# Designing a minibinder for a bacterial four helix bundle protein

Target sequence: MEIDANDIYEKIIQAAEASFKEGWLAVKSYAPAEFRKMSVQLADVAQNVALYQADKNQGYSPKTAKILVKMQRTSCEAVLVAITQLTLITVQKALNAIMKVLRNAFGGVLAAVV

Starting binder: SREKVEKLLEKIYIRQKKAKAAVFRLFRFFSGSDEFISFLFRIIRLVSNSFYYTQQFLQGALKKLNN

Co-folded model of the target and the binder:
């Protein structure tokens, strides 16, 4: 399965509007760059986990894929707290909602690592 | 080796979590001033960029091992 970073980005933006009940204006204005990084990383992880499933000498193991996604999420949390001034817990809840939308929309390999 | 790169990624992730916690402690002491909030935002972006570039380098190393 091939997943395009642009498709992921559009889904993230749609889910973010629904998930950030407070702070959406700040997210809309300042978060696109961070969400672009997330979308590119998720597409890269999906592609490389698929490579690993076909050949254990290629791609990313599931453990590595989860670490990469967690690193990108950690960066996203820090940026979103800074731009919205919401609590970390509030930002984490919003990101959990966004990740649930991504799991449902793209399923498969992303569901295993998100 | 692949395992060495994977271990380095895990170590960098642990450092990233510690850096985030430290920065958020500073929010506790500086909230209430627009100048301090702008300063903290610049620090968060600097730290995030540093981890992003390190992450990209290690991902590149993993992709070279695919060959």
């Amino acid at each position: 399965m091939e997943i395009d970073a642009n498709d992921i980005y559009e889904k993230i933006i749609q889910a973010a509007e629904a998930s950030f009940k407070e702070g959406w204006l700040a997210v809309k204005s300042y978060a696109p760059a961070e969400f672009r990084k997330m979308s590119v990383q998720l597409a890269d992880v999906a592609q490389n986990v698929a490579l690993y499933q076909a050949d254990k000498n290629q791609g990313y193991s599931p453990k590595t894929a989860k670490i990469l996604v967690k690193m990108q999420r950690t960066s996203c949390e820090a940026v979103l707290v800074a731009i919205t001034q919401l609590t970390l817990i509030t930002v984490q809840k919003a990101l959990n909602a966004i990740m649930k939308v991504l799991r449902n929309a793209f399923g498969g390999v992303l569901a295993a690592v998100v | 080796s692949r395992e060495k790169v994977e271990k380095l990624l895990e170590k960098i992730y642990i450092r990233q979590k510690k850096a985030k916690a430290a920065v958020f402690r500073l929010f506790r002491f500086f909230s209430g001033s627009d100048e301090f909030i702008s300063f903290l935002f610049r620090i968060i972006r600097l730290v995030s960029n540093s981890f992003y570039y390190t992450q990209q380098f290690l991902q590149g190393a993993l992709k070279k091992l695919n060959n």

All structures and outcomes here come from computational prediction, not from measurement.

## F27E and S48A

Q: How does the F27E/S48A mutant compare with its parent, the starting binder, on predicted binding?

A: It comes out ahead. In the binder's first helix, E27 gives up phenylalanine's packing against target A82. In the second, A48 lies lightly against target S75 and V79, as serine did, and also brushes A78. Alanine may suit this largely nonpolar patch, but neither substitution is tested alone. This mutant becomes the parent.

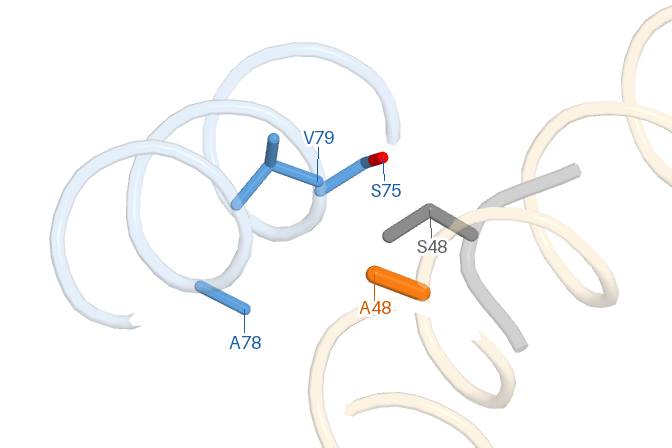
S48A beside target S75, A78 and V79, with the old side chain gray, the new one orange and the target's residues blue. Here and below, any dashes link polar atoms that lie close in one sampled model; the text goes by what most predictions agree on, which may be fewer bonds.

## L9F and Q59F

Q: Is L9F with Q59F predicted to be good or bad for binding?

A: Very bad, and no reliable complex is predicted. In the parent, first-helix L9 packs against target L68 and M71, while second-helix Q59 hydrogen-bonds to target Q41, D44 and Y60. Phenylalanine adds bulk at both positions and cannot make those bonds. The parent stays.

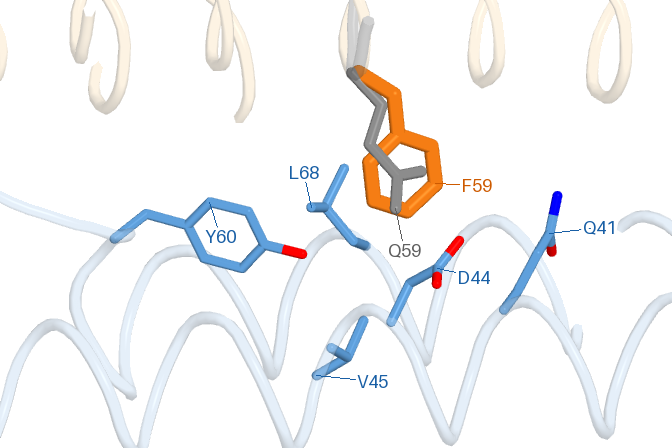
Q59F with target Q41, D44, V45, Y60 and L68.

## Q16E, V23K and D34R

Q: Is the Q16E/V23K/D34R mutant expected to bind more tightly than the parent?

A: No, far less tightly, with no dependable placement in the model. Binder Q16 hydrogen-bonds to the backbone of target M71, and glutamate lacks its amide donor. Binder V23 and D34 have no stable target contacts to lose. The three effects cannot be separated here, and none of the changes is kept.

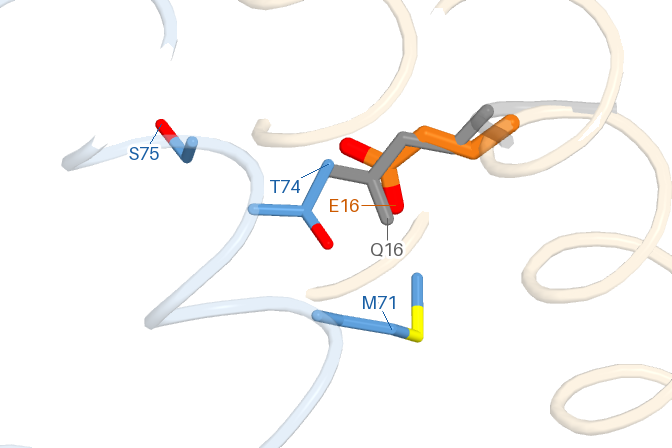
Q16E with target M71, T74 and S75.

## Q59F

Q: Where does Q59F alone stand against the parent in predicted binding?

A: Far behind, without a credible docked structure. This substitution is therefore enough to undo the modelled interface. Glutamine both donates and accepts hydrogen bonds while resting against target Y60 and L68, and a bulky nonpolar ring probably cannot fill that double role. Q59 stays.

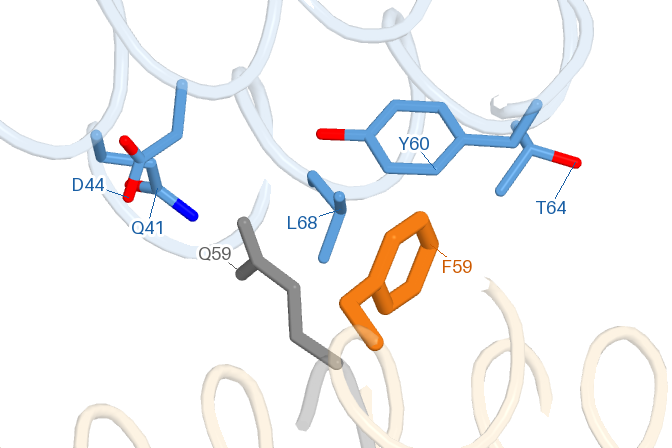
Q59F with target Q41, D44, Y60, T64 and L68.

## E10K, Y13W and Q59E

Q: Do E10K, Y13W and Q59E together help or hurt predicted binding?

A: They hurt greatly, leaving the binder's position uncertain. E10K reverses a charge that pairs with target K63. Y13W enlarges a ring lying against target I67, K70 and M71. Q59E puts an acid beside target D44. Any of these could be responsible, and all are dropped.

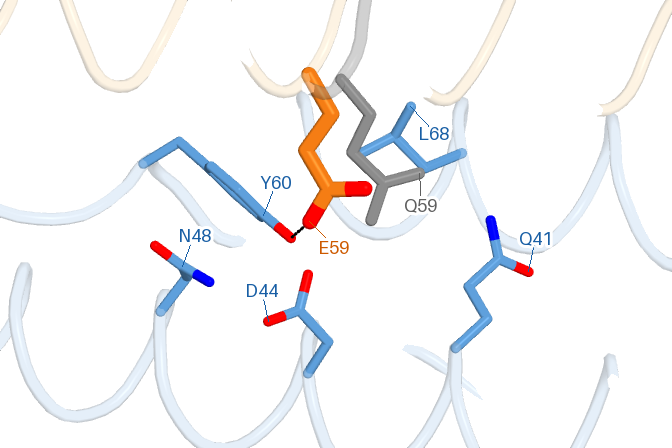
Q59E with target Q41, D44, N48, Y60 and L68.

## V23K

Q: Does V23K alone make the modelled binding tighter?

A: No, it is predicted to be much weaker. Neither valine nor lysine at this first-helix position touches the target consistently, so direct contacts do not explain the drop. Elsewhere, binder F24 loses its packing on target A78, and binder F41 on V81, suggesting an indirect shift. V23 stays.

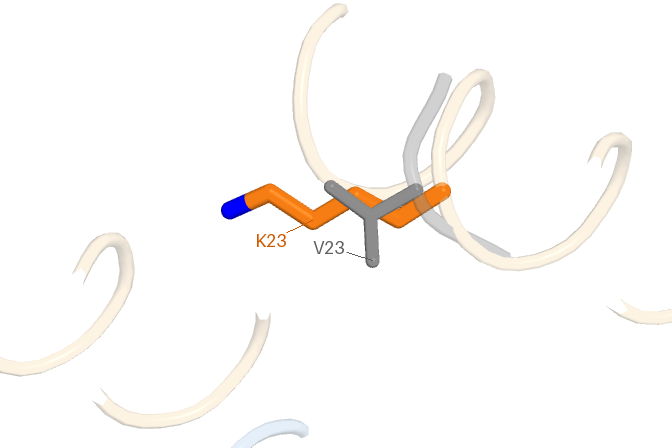
V23K, with no target residue near enough to be drawn.

## K63R

Q: How does the binder's K63R mutant measure up to the parent in predicted binding?

A: It ranks higher. Near the end of the second helix, arginine keeps lysine's salt bridge to target D44 and its packing on Y60, while binder Q16 gains a hydrogen bond to target S75. The flat guanidinium group may fit better between an acid and an aromatic ring. This mutant becomes the parent.

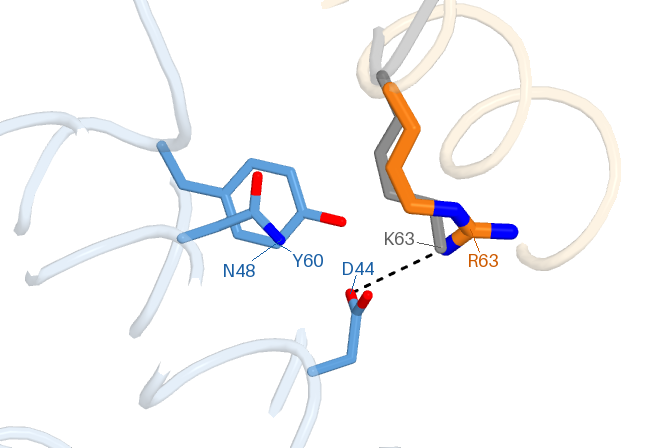
K63R with target D44, N48 and Y60.

## A19F

Q: Is A19F good or bad for predicted binding?

A: Good. Alanine at this first-helix position makes no lasting contact, whereas phenylalanine reaches target A78, plausibly covering more nonpolar surface. Nearby, binder F24 trades target A78 and V81 for I89, and binder E27 settles against target T87. A19F is carried forward.

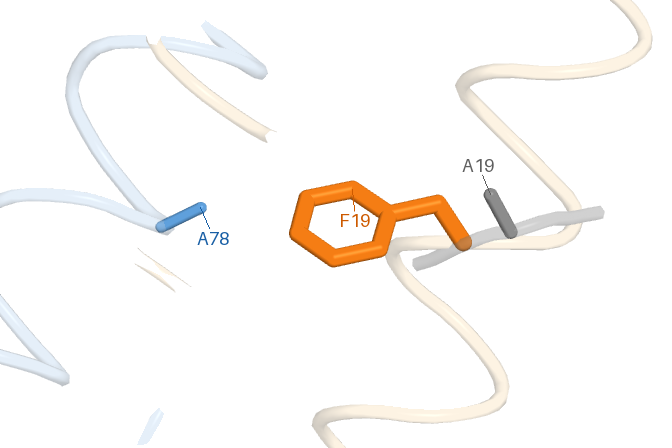
A19F with target A78.

## F51L

Q: Should F51L bind more tightly than the parent, according to the model?

A: No, predicted binding is much weaker. Second-helix F51 only grazes target S75, and leucine loses even that. Binder Q16 also lets go of target T74 and S75. The ring may support its neighbours, since its own contact seems too slight to explain the loss. F51 stays.

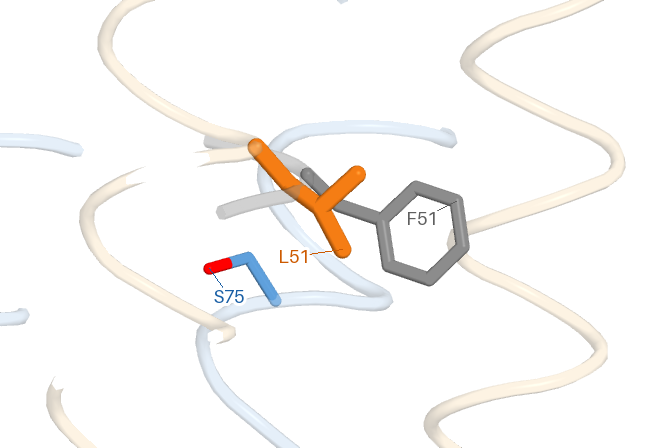
F51L with target S75.

## E6M

Q: How does E6M fare against the parent on predicted binding?

A: It falls far behind. Early in the first helix, methionine still packs on target T64 but loses glutamate's hydrogen bond to it. Binder R2 also loses contact with target N57 and Q58. A polar partner for T64 may help hold this end in place, and E6 stays.

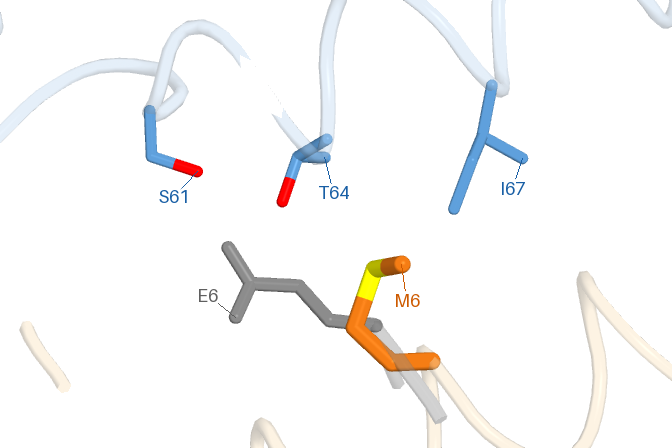
E6M with target S61, T64 and I67.

## Q55W and N66K

Q: Are Q55W and N66K together favorable or unfavorable for predicted binding?

A: Strongly unfavorable, and the complex cannot be modelled reliably. Binder Q55 packs on target L68 and M71 and hydrogen-bonds to the backbone of L68 and Q72, where tryptophan may be too large. In the binder's tail, lysine replaces an asparagine bonded to target N48 and G59. Either change could be at fault, and neither is kept.

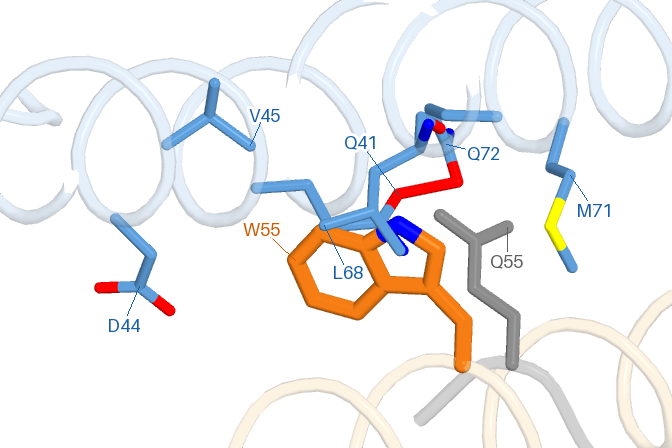
Q55W with target Q41, D44, V45, L68, M71 and Q72.

## Y52V

Q: Is tighter binding predicted for Y52V than for the parent?

A: No, weaker binding is predicted. Tyrosine reaches from the second helix to target K37 and Q72, while valine, apparently too short, only skims S75. Binder Q55 also loses its hydrogen bond to target Q72. Y52 stays.

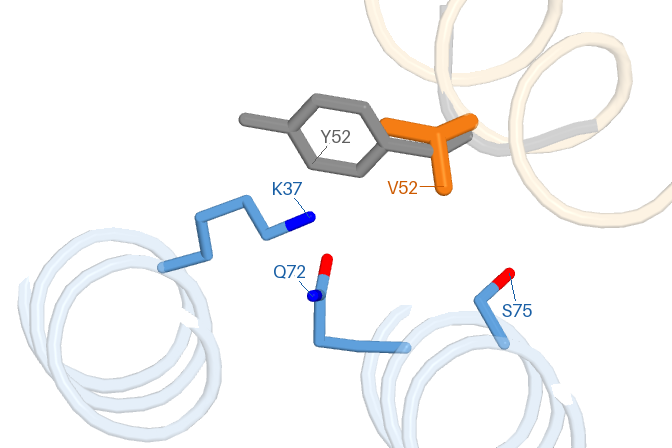
Y52V with target K37, Q72 and S75.

## Q59F with R63 and F19 in place

Q: How does Q59F rank on predicted binding against the current parent?

A: Far below it, again without a trustworthy complex. Binder R63 and F19 evidently cannot make up for losing glutamine's hydrogen bonds to target Q41, D44 and Y60. The parent stays.

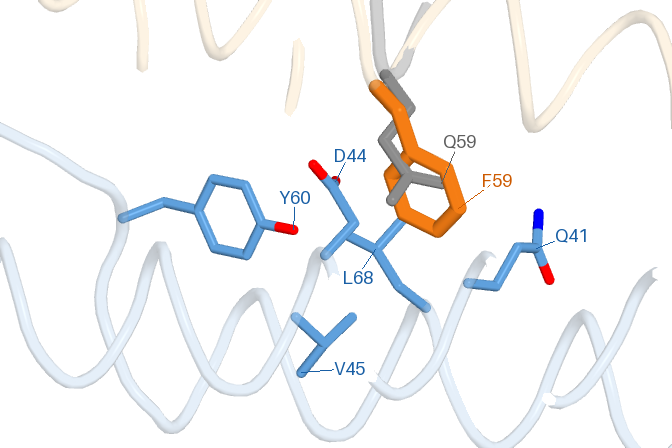
Q59F with target Q41, D44, V45, Y60 and L68.

## Q16E, Q56S and Q59F

Q: Is the Q16E/Q56S/Q59F combination good or bad for modelled binding?

A: Very bad, with no convincing binding position predicted. Binder Q16 bonds to target M71 and S75, while binder Q56 lies only lightly against Q41 and Q72. Q59F is enough for this outcome alone, so little can be learned about its companions. The mutant is dropped.

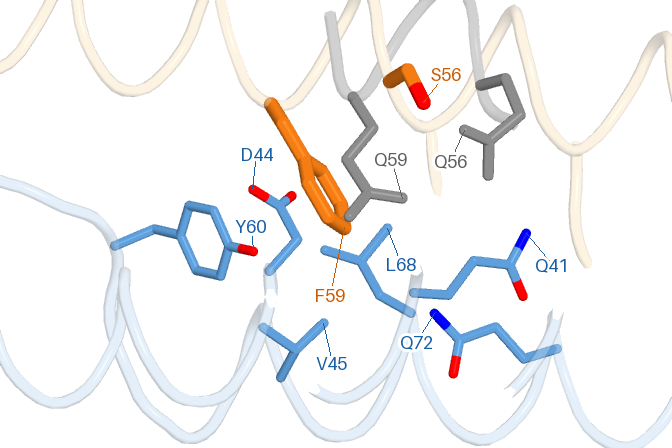
Q59F and Q56S with target Q41, D44, V45, Y60, L68 and Q72.

## Q16E, V23K and Q59F

Q: Is the Q16E/V23K/Q59F mutant expected to hold the target more tightly than the parent does?

A: No, far less tightly, and its predicted placement is unreliable. Binder V23 now brushes target V81, and both V23K and Q59F are damaging individually. The effect of losing Q16's amide beside target M71 remains hidden. The parent stays.

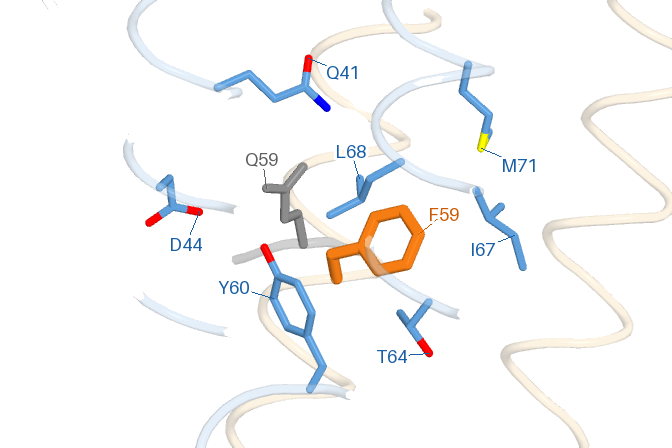
Q59F with target Q41, D44, Y60, T64, I67, L68 and M71.

## Y13F, F51L and Q56S

Q: Where does the Y13F/F51L/Q56S mutant land relative to the parent on predicted binding?

A: Far behind, with no well-defined complex. Y13F removes the hydroxyl from the ring against target I67, K70 and M71, and Q56S shortens a marginal contact. F51L, beside target S75, is already costly alone and may explain much of the loss. None is kept.

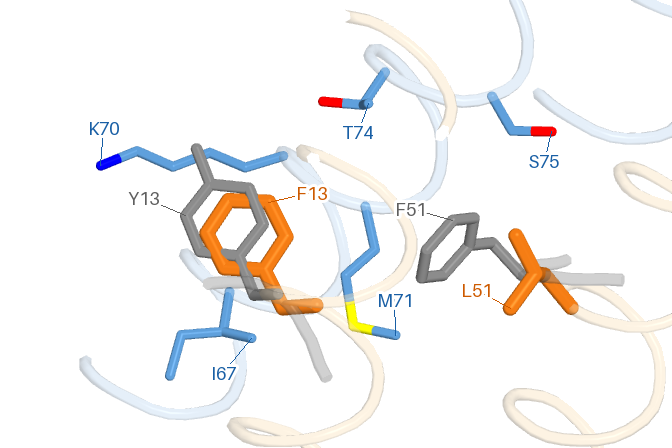
Y13F and F51L with target I67, K70, M71, T74 and S75.

## Q16N and F41L

Q: Do Q16N and F41L benefit or harm predicted binding?

A: They harm it greatly. Binder N16 keeps the hydrogen bonds to target M71 and S75 but no longer packs on M71. Binder L41 keeps target A82 but loses Q85. Both side chains shrink, so lost packing is a plausible cause, though their shares are unknown. The parent stays.

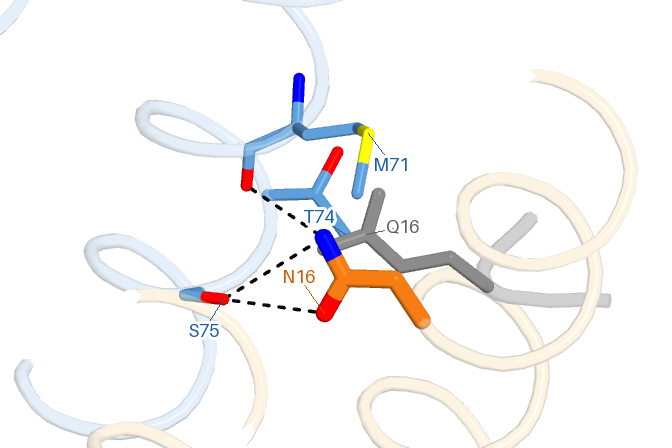
Q16N with target M71, T74 and S75.

## R45H, Q55A and L65F

Q: Is the R45H/Q55A/L65F mutant predicted to bind more tightly than the parent?

A: Yes, the prediction is tighter binding. Binder H45 keeps arginine's packing on target A82 and I83 and adds V79, perhaps because a mostly uncharged ring suits this nonpolar patch. Binder A55 gives up glutamine's hydrogen bonds but still packs on target M71. Binder F65 only brushes target N57 and Q58. No single substitution can be credited, and all three are kept.

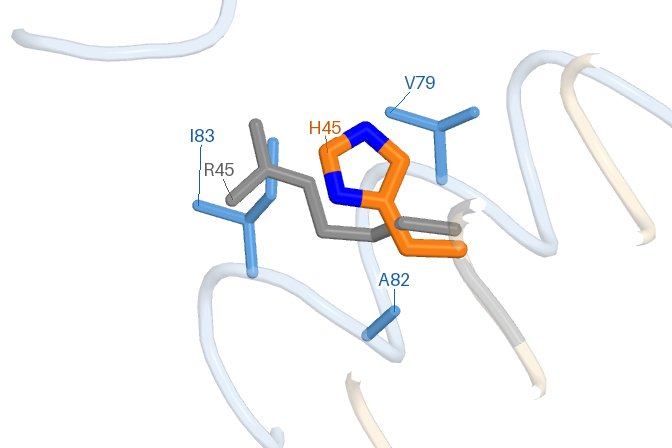
R45H with target V79, A82 and I83.

## What the predictions favor

The best design combines A19F, F27E, R45H, S48A, Q55A, K63R and L65F. It has a confidently modelled interface and is predicted to bind far better than the start.

Final binder: SREKVEKLLEKIYIRQKKFKAAVFRLERFFSGSDEFISFLFRIIHLVANSFYYTAQFLQGALRKFNN

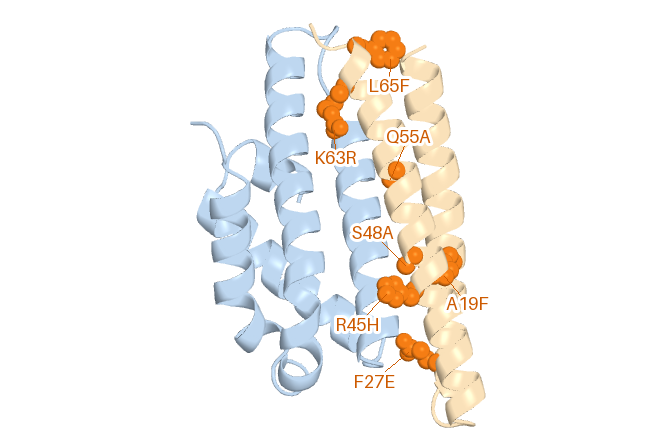
The final complex, with the target pale blue, the binder pale orange and side chains that differ from the start as orange spheres.

At the target's polar patch around Q41, D44 and Y60, the predictions favor glutamine at binder position 59 and arginine at 63. They also favor binder E6 as a hydrogen-bond partner for target T64, and the long ring of binder Y52 against target K37 and Q72.

Along the target's nonpolar stretch from I67 to I83, they favor phenylalanine at binder position 19. Binder L9, Y13, Q16, F41, H45, A48 and A55 also line this surface, although their individual contributions are untested.

The predictions argue against phenylalanine at binder position 59, methionine at 6 and valine at 52. They also warn against V23K and F51L: a residue that hardly contacts the target is not necessarily free to change.